# Recognition of a Rhodococcus Topoisomerase by a Nanobody

A phenylalanine at the end of a helix, just ahead of a glycine that begins a loop, marks this site on an ATP-hydrolyzing DNA topoisomerase from an unclassified Rhodococcus. Around it, nonpolar side chains mingle with charged ones. The binder was a 125-residue nanobody, numbered here sequentially rather than by an antibody convention.

Target sequence: MSESMTGHGERLRVLRALQLCLDNTVEVMSVVAQSTDDDSAVAALKVRFGFDDLQARAVLAMQIRRFSATENAQLKREIAELEAALK

Starting nanobody: QVQLVESGGGSVQAGGSLRLSCAASGYISRFAILGWFRQAPGKEREGVAALNTVRDTTYYADSVKGRFTVSLDNAKNTVYLQMNSLKPEDTALYYCAAKRYYPSDPLSVSDYAYWGQGTQVTVSA

The predicted pose of the binder on its target:
């Protein structure tokens, strides 16, 4: 497998974490709002949702516009494309 | 409402194989953890296998390691349990379970919030 397929695997893991957040919006916002700083928010997201460090930081950095229906649909399509490519 | 429906149970001779399926209503992507549990007559329900959906990390009870494999097909909204080299002691009612949040113990019954009705697996000697 090429280096690009390995990079697709890492991107897929990040996108799956973002998708989980879009499907659990209220809890994600609650966790972040109750945190005192970025490091504590990252730690809390990792514990609450089982993310690794990269996933939690990507979730914390996600723009709120990602919660729109259009963005959600695009995310699902990108995940499906990556899953197919990595089979 | 979340509904989990197991299928694929049945009777098989020792040494045989079965693949259980658990179909979810709605998007299975909302769950951080998916698990398989079983309960034999007169015994407590116990964790068999679990999958962290975002990291692809799997967990297995010692009694099934090397014989059972949990997997997820997001496109079909389905989690599977492939059971190989089945033994009579694997006879049980098998349940699919899920949680939106990651549990402290992926194989602990008390940590899961959503449950299916179960599918019977019977392994004869």
């Amino acid at each position: 497998m090429s280096e690009s397929m390995t990079g697709h695997g890492e991107r897929l893991r990040v996108l799956r974490a973002l998708q989980l957040c879009l499907d659990n919006t209220v809890e994600v916002m609650s966790v972040v709002a109750q945190s005192t700083d970025d490091d504590s928010a990252v730690a809390a997201l990792k514990v609450r949702f089982g993310f690794d460090d990269l996933q939690a930081r990507a979730v914390l950095a996600m723009q709120i516009r990602r919660f729109s229906a259009t963005e959600n649909a695009q995310l699902k399509r990108e995940i499906a494309e990556l899953e197919a490519a990595l089979k | 409402q979340v509904q989990l429906v197991e299928s694929g149970g049945g009777s098989v001779q020792a040494g045989g194989s079965l693949r259980l399926s658990c179909a979810a209503s709605g998007y299975i992507s909302r769950f951080a953890i998916l698990g398989w549990f079983r309960q034999a007559p007169g015994k407590e329900r116990e964790g068999v296998a679990a999958l962290n959906t975002v990291r692809d990390t799997t967990y297995y009870a010692d009694s099934v390691k090397g014989r059972f494999t949990v997997s997820l097909d997001n496109a079909k909204n389905t989690v599977y349990l492939q059971m190989n080299s089945l033994k009579p002691e694997d006879t049980a009612l098998y349940y699919c379970a899920a949680k939106r949040y990651y549990p402290s113990d992926p194989l602990s019954v008390s940590d899961y919030a959503y449950w299916g009705q179960g599918t019977q697996v019977t392994v004869s000697a």

All structures were predicted, and effects on binding were computed from them rather than measured.

At the outset, the nanobody's first binding loop, CDR1, met target Asp23, Asn24 and Lys76. CDR2 lay against the target helix bearing Arg16, Ala17 and Leu20 and the loop bearing Gly50 and Phe51. CDR3 covered target Phe49 and its neighbors. Each variant was built on the best design so far, the current lead.

## 1. Y101I

The substitution Y101I removed a CDR3 ring that rested against target Glu27, Arg48 and Phe49. The variant was predicted to be a hit comparable to the starting design, which remained the current lead. Ile101 touched the same residues, suggesting that an aliphatic side chain could supply the packing that tyrosine had provided.

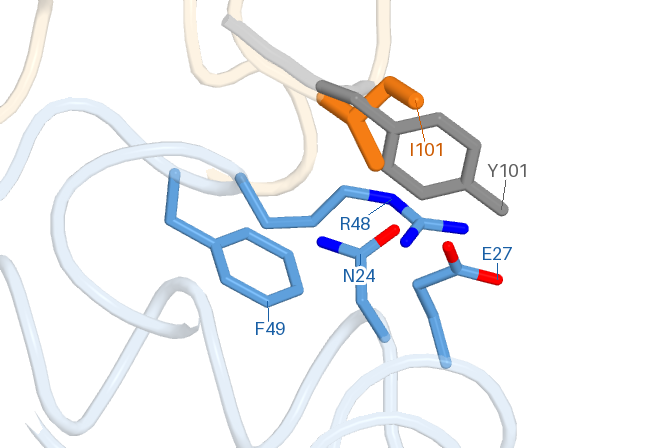
Y101I is shown with the old side chain in gray, the new one in orange, and target Asn24, Glu27, Arg48 and Phe49 in blue. Dashes in these pictures mark polar contacts in a single prediction; the discussion ignores those that don't recur across predictions.

## 2. R55N

In CDR2, R55N replaced an arginine lying against target Gly50 and Phe51. Modeling suggested that the binder gained affinity, and this variant became the current lead. Asn55 formed a hydrogen bond to the backbone of target Gly50. A short, neutral amide may have suited the accessible backbone of a glycine better than a long cation did, particularly with target arginines nearby.

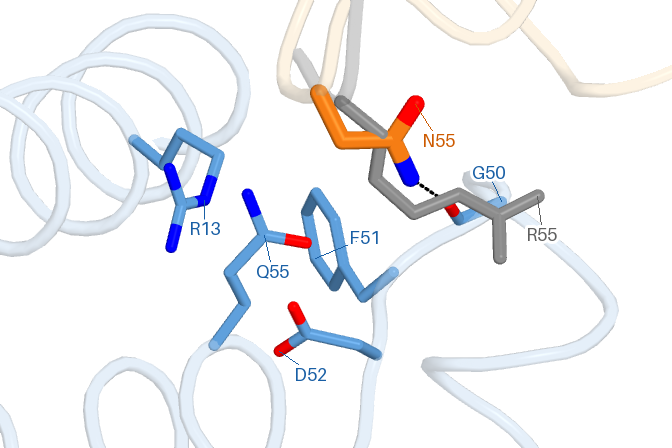
R55N is shown with target Arg13, Gly50, Phe51, Asp52 and Gln55.

## 3. N52D and T53I

N52D altered a CDR2 asparagine hydrogen-bonded to the backbone of target Gly50, while T53I replaced a threonine that only grazed target Arg16. Incorporating both was predicted to reduce affinity sharply, and they were discarded. The nanobody could not be placed reliably on the target. Aspartate lacks the hydrogen-bond donor of asparagine, which offered one explanation, but the bulkier isoleucine could also have been responsible.

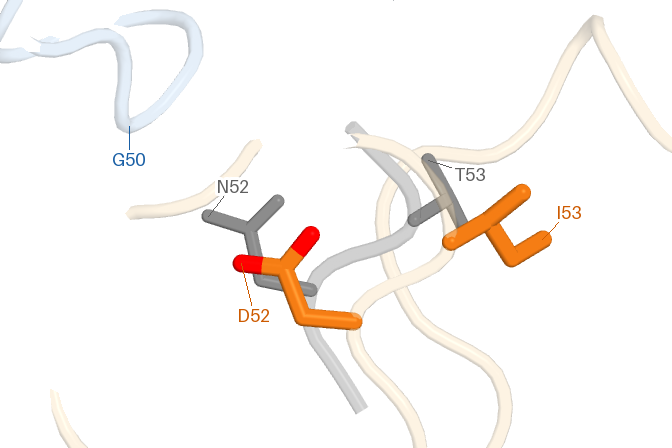
N52D and T53I are shown with target Gly50.

## 4. R30N and V54I

R30N changed a CDR1 residue that touched target Asp23 and bonded through its backbone to target Asn24. V54I enlarged a CDR2 valine nestled among target Arg16, Ala17, Leu20 and Phe51, its backbone bonded to target Gln55. Predicted affinity was greatly reduced, and the current lead stood. No dependable binding arrangement emerged. The valine's niche may have had little spare room, although the loss of Arg30 was not tested separately.

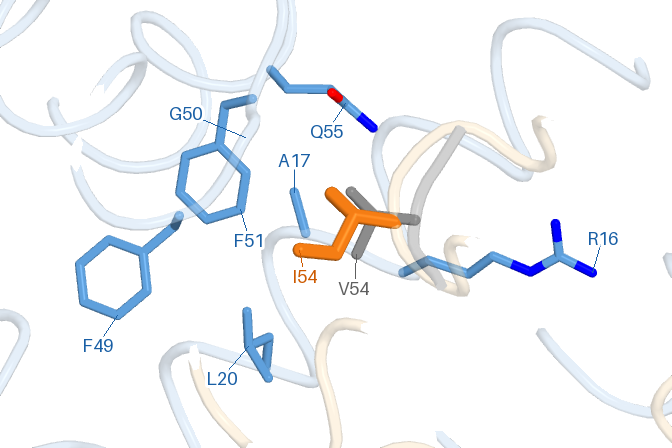
V54I is shown among target Arg16, Ala17, Leu20, Phe51 and Gln55.

## 5. T53Y and D56P

T53Y put a ring at the CDR2 position that skimmed target Arg16, and D56P replaced the aspartate that formed a salt bridge with that arginine. This binder was modeled as a weaker hit than the current lead and was set aside.

Tyr53 lay against target Arg16 and Leu20, Pro56 made no lasting contact, and binder Asn55 gained a hydrogen bond to target Arg13. Binder Ala32, however, lost its contact with target Leu20. The new interactions apparently failed to repay the rearrangement, whose cost could not be assigned to either substitution.

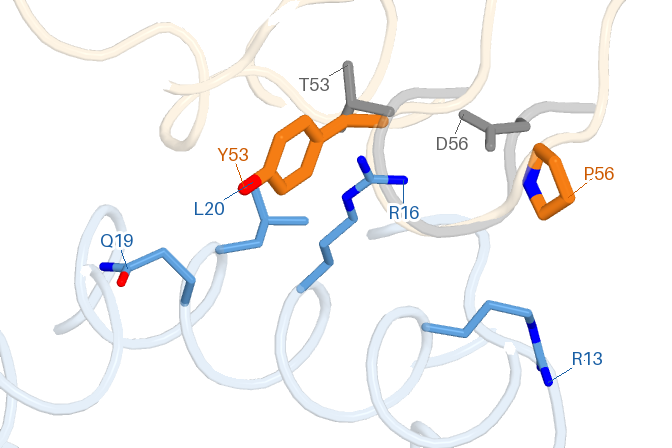
T53Y and D56P are shown with target Arg13, Arg16, Gln19 and Leu20.

## 6. R100I

R100I removed a CDR3 arginine that hydrogen-bonded to target Asn24 and the backbone of target Asp23. Modeling indicated a loss of affinity, so arginine was kept. Ile100 merely brushed target Asn24, Glu27 and Phe49. Binder Val54 gained packing against target Gln55, but binder Ala32 parted from target Leu20 and binder Asn55 lost its bond to target Gly50. The likeliest cause was that a short hydrocarbon could replace neither arginine's reach nor its hydrogen bonds.

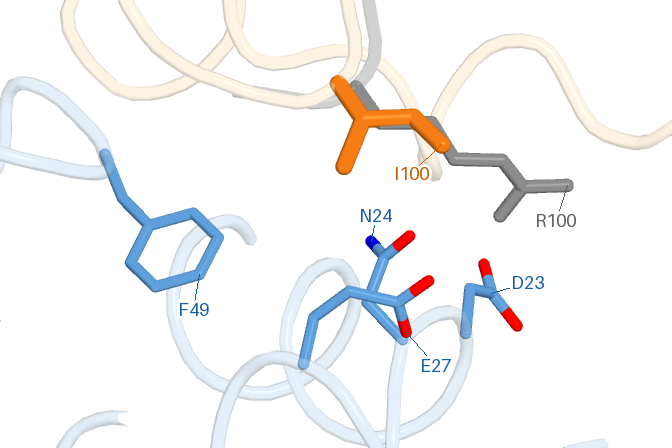
R100I is shown with target Asp23, Asn24, Glu27 and Phe49.

## 7. Y101F

Y101F deleted only the hydroxyl from the CDR3 ring beside target Glu27, Arg48 and Phe49. This substitution was predicted to boost affinity and joined R55N in the current lead. Phe101 kept those contacts and added target Asn24, although binder Asn55 lost its bond to the target Gly50 backbone. Since isoleucine had only matched tyrosine, the benefit probably came from a side chain that was both broad and wholly nonpolar.

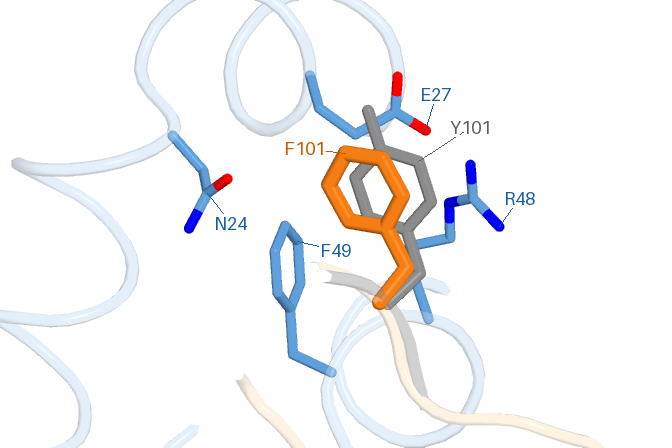
Y101F is shown with target Asn24, Glu27, Arg48 and Phe49.

## 8. N55R and R100Q

N55R restored arginine where asparagine now only lightly touched target Arg13, Gly50 and Gln55. R100Q shortened the side chain bonded to target Asn24 and the Asp23 backbone. Computed affinity fell steeply, and neither substitution was retained.

Arg55 rested against target Asp52. Gln100 kept only the bond to target Asn24, and binder Phe101 lost touch with that residue. The result agreed with the earlier preferences for asparagine at 55 and arginine at 100, without revealing the share of each.

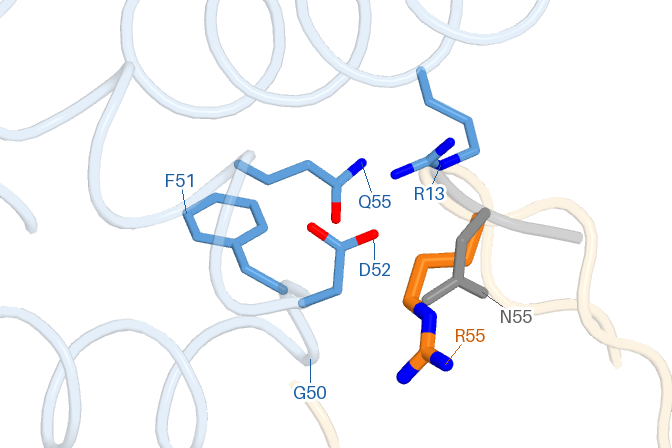
N55R is shown with target Arg13, Gly50, Phe51, Asp52 and Gln55.

## 9. A32Q and R100Q

A32Q lengthened a CDR1 alanine in contact with target Leu20, while R100Q again replaced the partner of target Asp23 and Asn24. The variant was predicted to be a far weaker hit and was dropped.

Gln32 still touched target Leu20 and added a hydrogen bond to the target Phe49 backbone, while Gln100 bonded only to target Asn24. Binder Asn52, Val54 and Tyr102 lost their respective hydrogen bonds to target Gly50, Gln55 and Arg48. The larger residue at 32 may have wedged the surfaces apart, though R100Q could also have contributed.

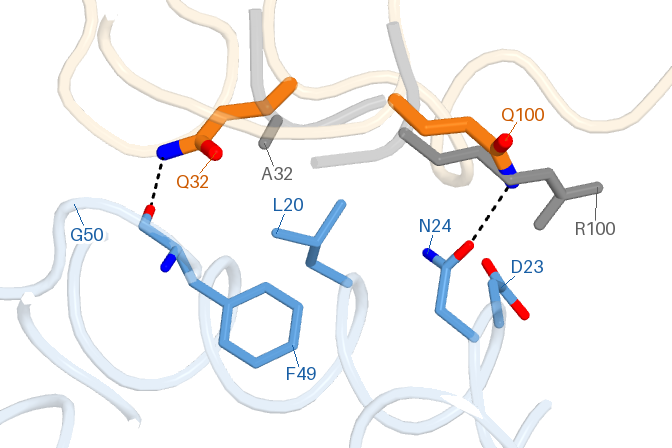
A32Q and R100Q are shown with target Leu20, Asp23, Asn24, Phe49 and Gly50.

## 10. A32S and D111E

A32S added a hydroxyl to the alanine beside target Leu20, and D111E lengthened a CDR3 residue with no persistent target contact. Modeling suggested a gain in affinity, and both entered the current lead. Ser32 settled against target Phe49, binder Asn55 recovered its bond to the target Gly50 backbone, and Glu111 remained unengaged. Its location made serine the more plausible contributor, but this variant could not establish that.

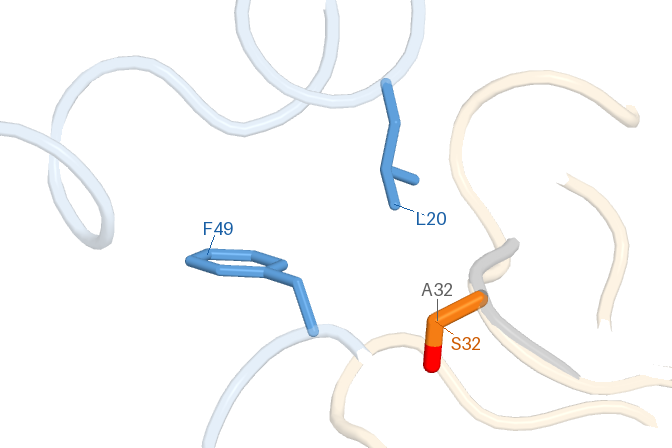
A32S is shown with target Leu20 and Phe49.

## 11. Y102K

Y102K replaced a CDR3 tyrosine that covered target Phe49 and Gly50 and shared a backbone-to-backbone hydrogen bond with target Arg48. Incorporating lysine was predicted to reduce affinity greatly, so tyrosine stayed.

Lys102 preserved those contacts, but binder Ser32 shifted from target Phe49 to Leu20, and binder Asn52 lost its bond to target Gly50. These changes explained so large a decline only in part. A flexible cation was probably a poor substitute for a flat ring, especially near target Arg48.

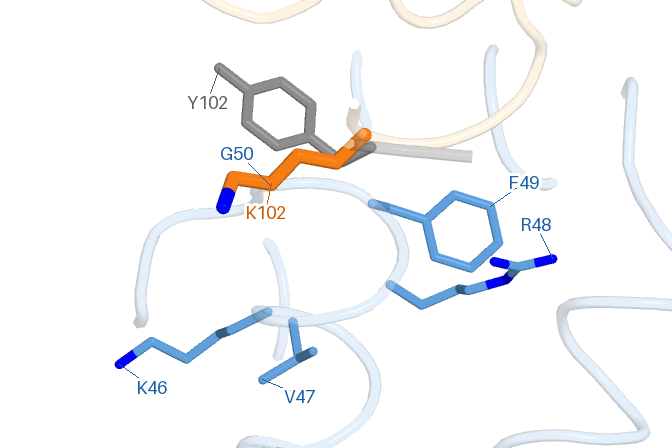
Y102K is shown with target Lys46, Val47, Arg48, Phe49 and Gly50.

## 12. S32L and F101Y

S32L enlarged the serine against target Phe49, while F101Y returned the hydroxyl to the ring touching target Glu27, Arg48 and Phe49. Predicted affinity was much reduced, leaving the current lead unchanged. The models gave no trustworthy placement of the nanobody. Because earlier leads had accommodated Tyr101, crowding by Leu32 seemed the likelier main cause.

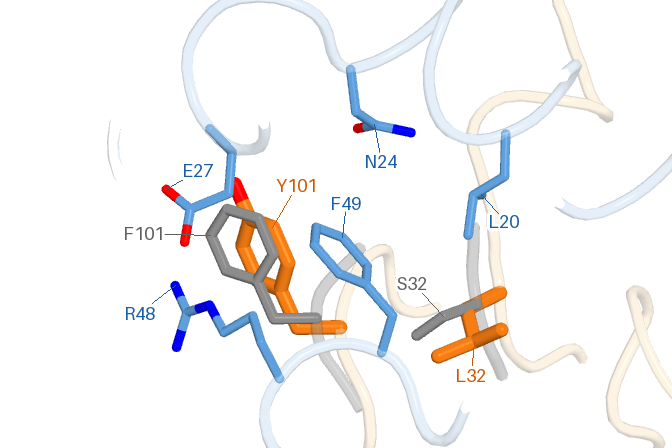
S32L and F101Y are shown with target Leu20, Asn24, Glu27, Arg48 and Phe49.

## 13. S32R and F101L

S32R placed a long cation beside target Phe49, and F101L removed the ring against target Glu27, Arg48 and Phe49. This binder was computed to be a much weaker hit and was not carried forward. Its position on the target was again uncertain. The earlier tolerance of Ile101 pointed suspicion toward the bulk or charge of Arg32, although leucine and isoleucine need not fit alike.

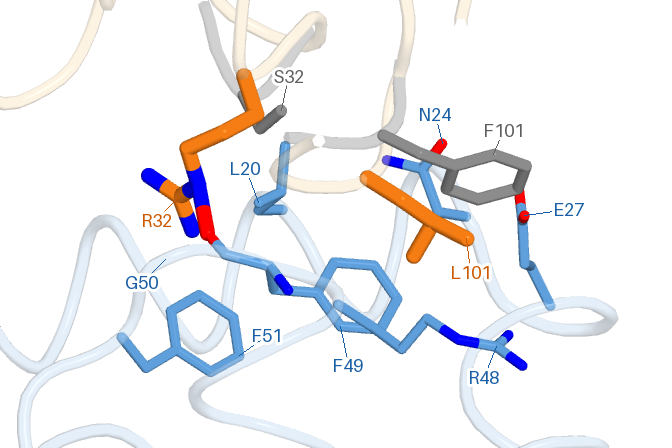
S32R and F101L are shown with target residues including Leu20, Glu27, Arg48 and Phe49.

## 14. V54P

V54P altered the CDR2 valine surrounded by target Arg16, Ala17, Leu20 and Phe51. Modeling suggested that the binder lost affinity, and valine was retained. Pro54 kept the backbone bond to target Gln55 and most of the packing, but no longer reached target Arg16. Binder Asn55 gained a hydrogen bond to target Gln55. Proline probably filled the niche less completely or constrained the loop unfavorably.

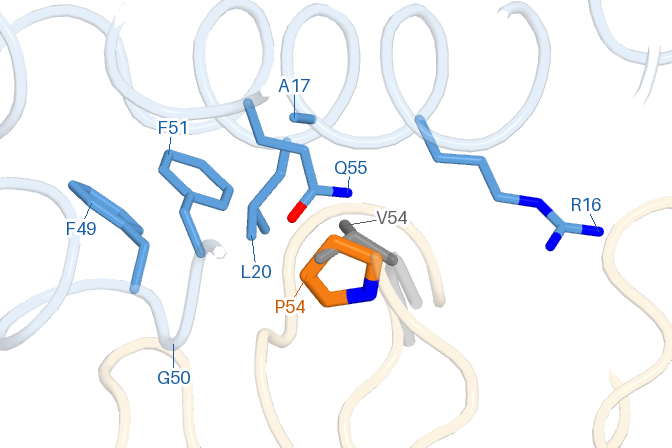
V54P is shown among target Arg16, Ala17, Leu20, Phe51 and Gln55.

## 15. S32A and A113D

S32A removed the hydroxyl from the serine touching target Phe49, and A113D added charge at a CDR3 position without regular target contact. The pair was predicted to leave affinity essentially unaltered, and the current lead was kept.

Ala32 also rested on target Phe49, Asp113 found no stable partner, and binder Arg100 regained a bond to the target Asp23 backbone. Small size thus appeared to matter more at position 32 than the hydroxyl did.

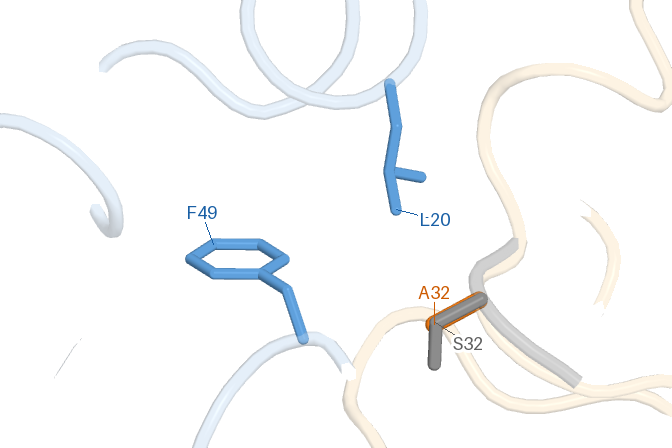
S32A is shown with target Leu20 and Phe49.

## 16. Y27G and D56P

Y27G removed a CDR1 ring lying against target Lys76, while D56P eliminated the CDR2 salt bridge to target Arg16. Predicted affinity improved, and the variant became the current lead.

Gly27 made no sustained contact, and Pro56 only grazed target Arg13. Binder Asn55, however, gained packing against target Arg13 and a hydrogen bond to target Gln55. Asn74 of the nanobody framework exchanged its bond to target Glu83 for contact with target Arg16. Glycine loosens a backbone and proline restricts it, so together they may have let the nanobody settle differently. D56P had fared worse alongside T53Y, and neither substitution here could be credited alone.

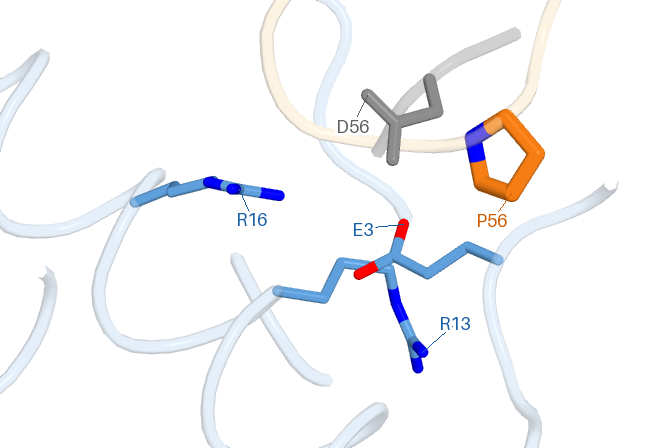
D56P is shown with target Glu3, Arg13 and Arg16.

## The resulting nanobody

Variant 16 was the best design overall, carrying Y27G, A32S, R55N, D56P, Y101F and D111E. Its interface was modeled with confidence, and its predicted binding far surpassed that of the starting design.

Final sequence: QVQLVESGGGSVQAGGSLRLSCAASGGISRFSILGWFRQAPGKEREGVAALNTVNPTTYYADSVKGRFTVSLDNAKNTVYLQMNSLKPEDTALYYCAAKRFYPSDPLSVSEYAYWGQGTQVTVSA

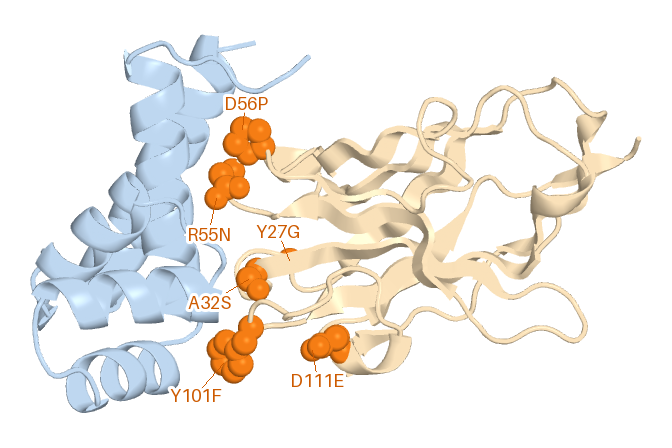
The final complex is shown with the target in pale blue, the nanobody in pale orange, and the side chains that differ from the start as orange spheres.

## What this target wants from a binder

The predictions favored aromatic cover around target Phe49, with phenylalanine at binder position 101, tyrosine at 102, and a small serine or alanine at 32. They also favored valine at 54, in the niche formed by target Arg16, Ala17, Leu20 and Phe51.

Around this packing, the preferred design placed hydrogen bonds, many to the target backbone. Binder Asn52 and Asn55 offered short, neutral amides to target Gly50, while binder Arg100 reached target Asp23 and Asn24, supported by binder Ser29 and the Arg30 backbone. The ring at binder position 27 and the salt bridge from 56 were dispensable when replaced together.

The models disfavored proline at 54, arginine at 55, isoleucine at 100 and lysine at 102. On the less direct evidence of paired substitutions, they also argued against large residues at 32, glutamine at 100, aspartate at 52, asparagine at 30, and added bulk at 53 or 54.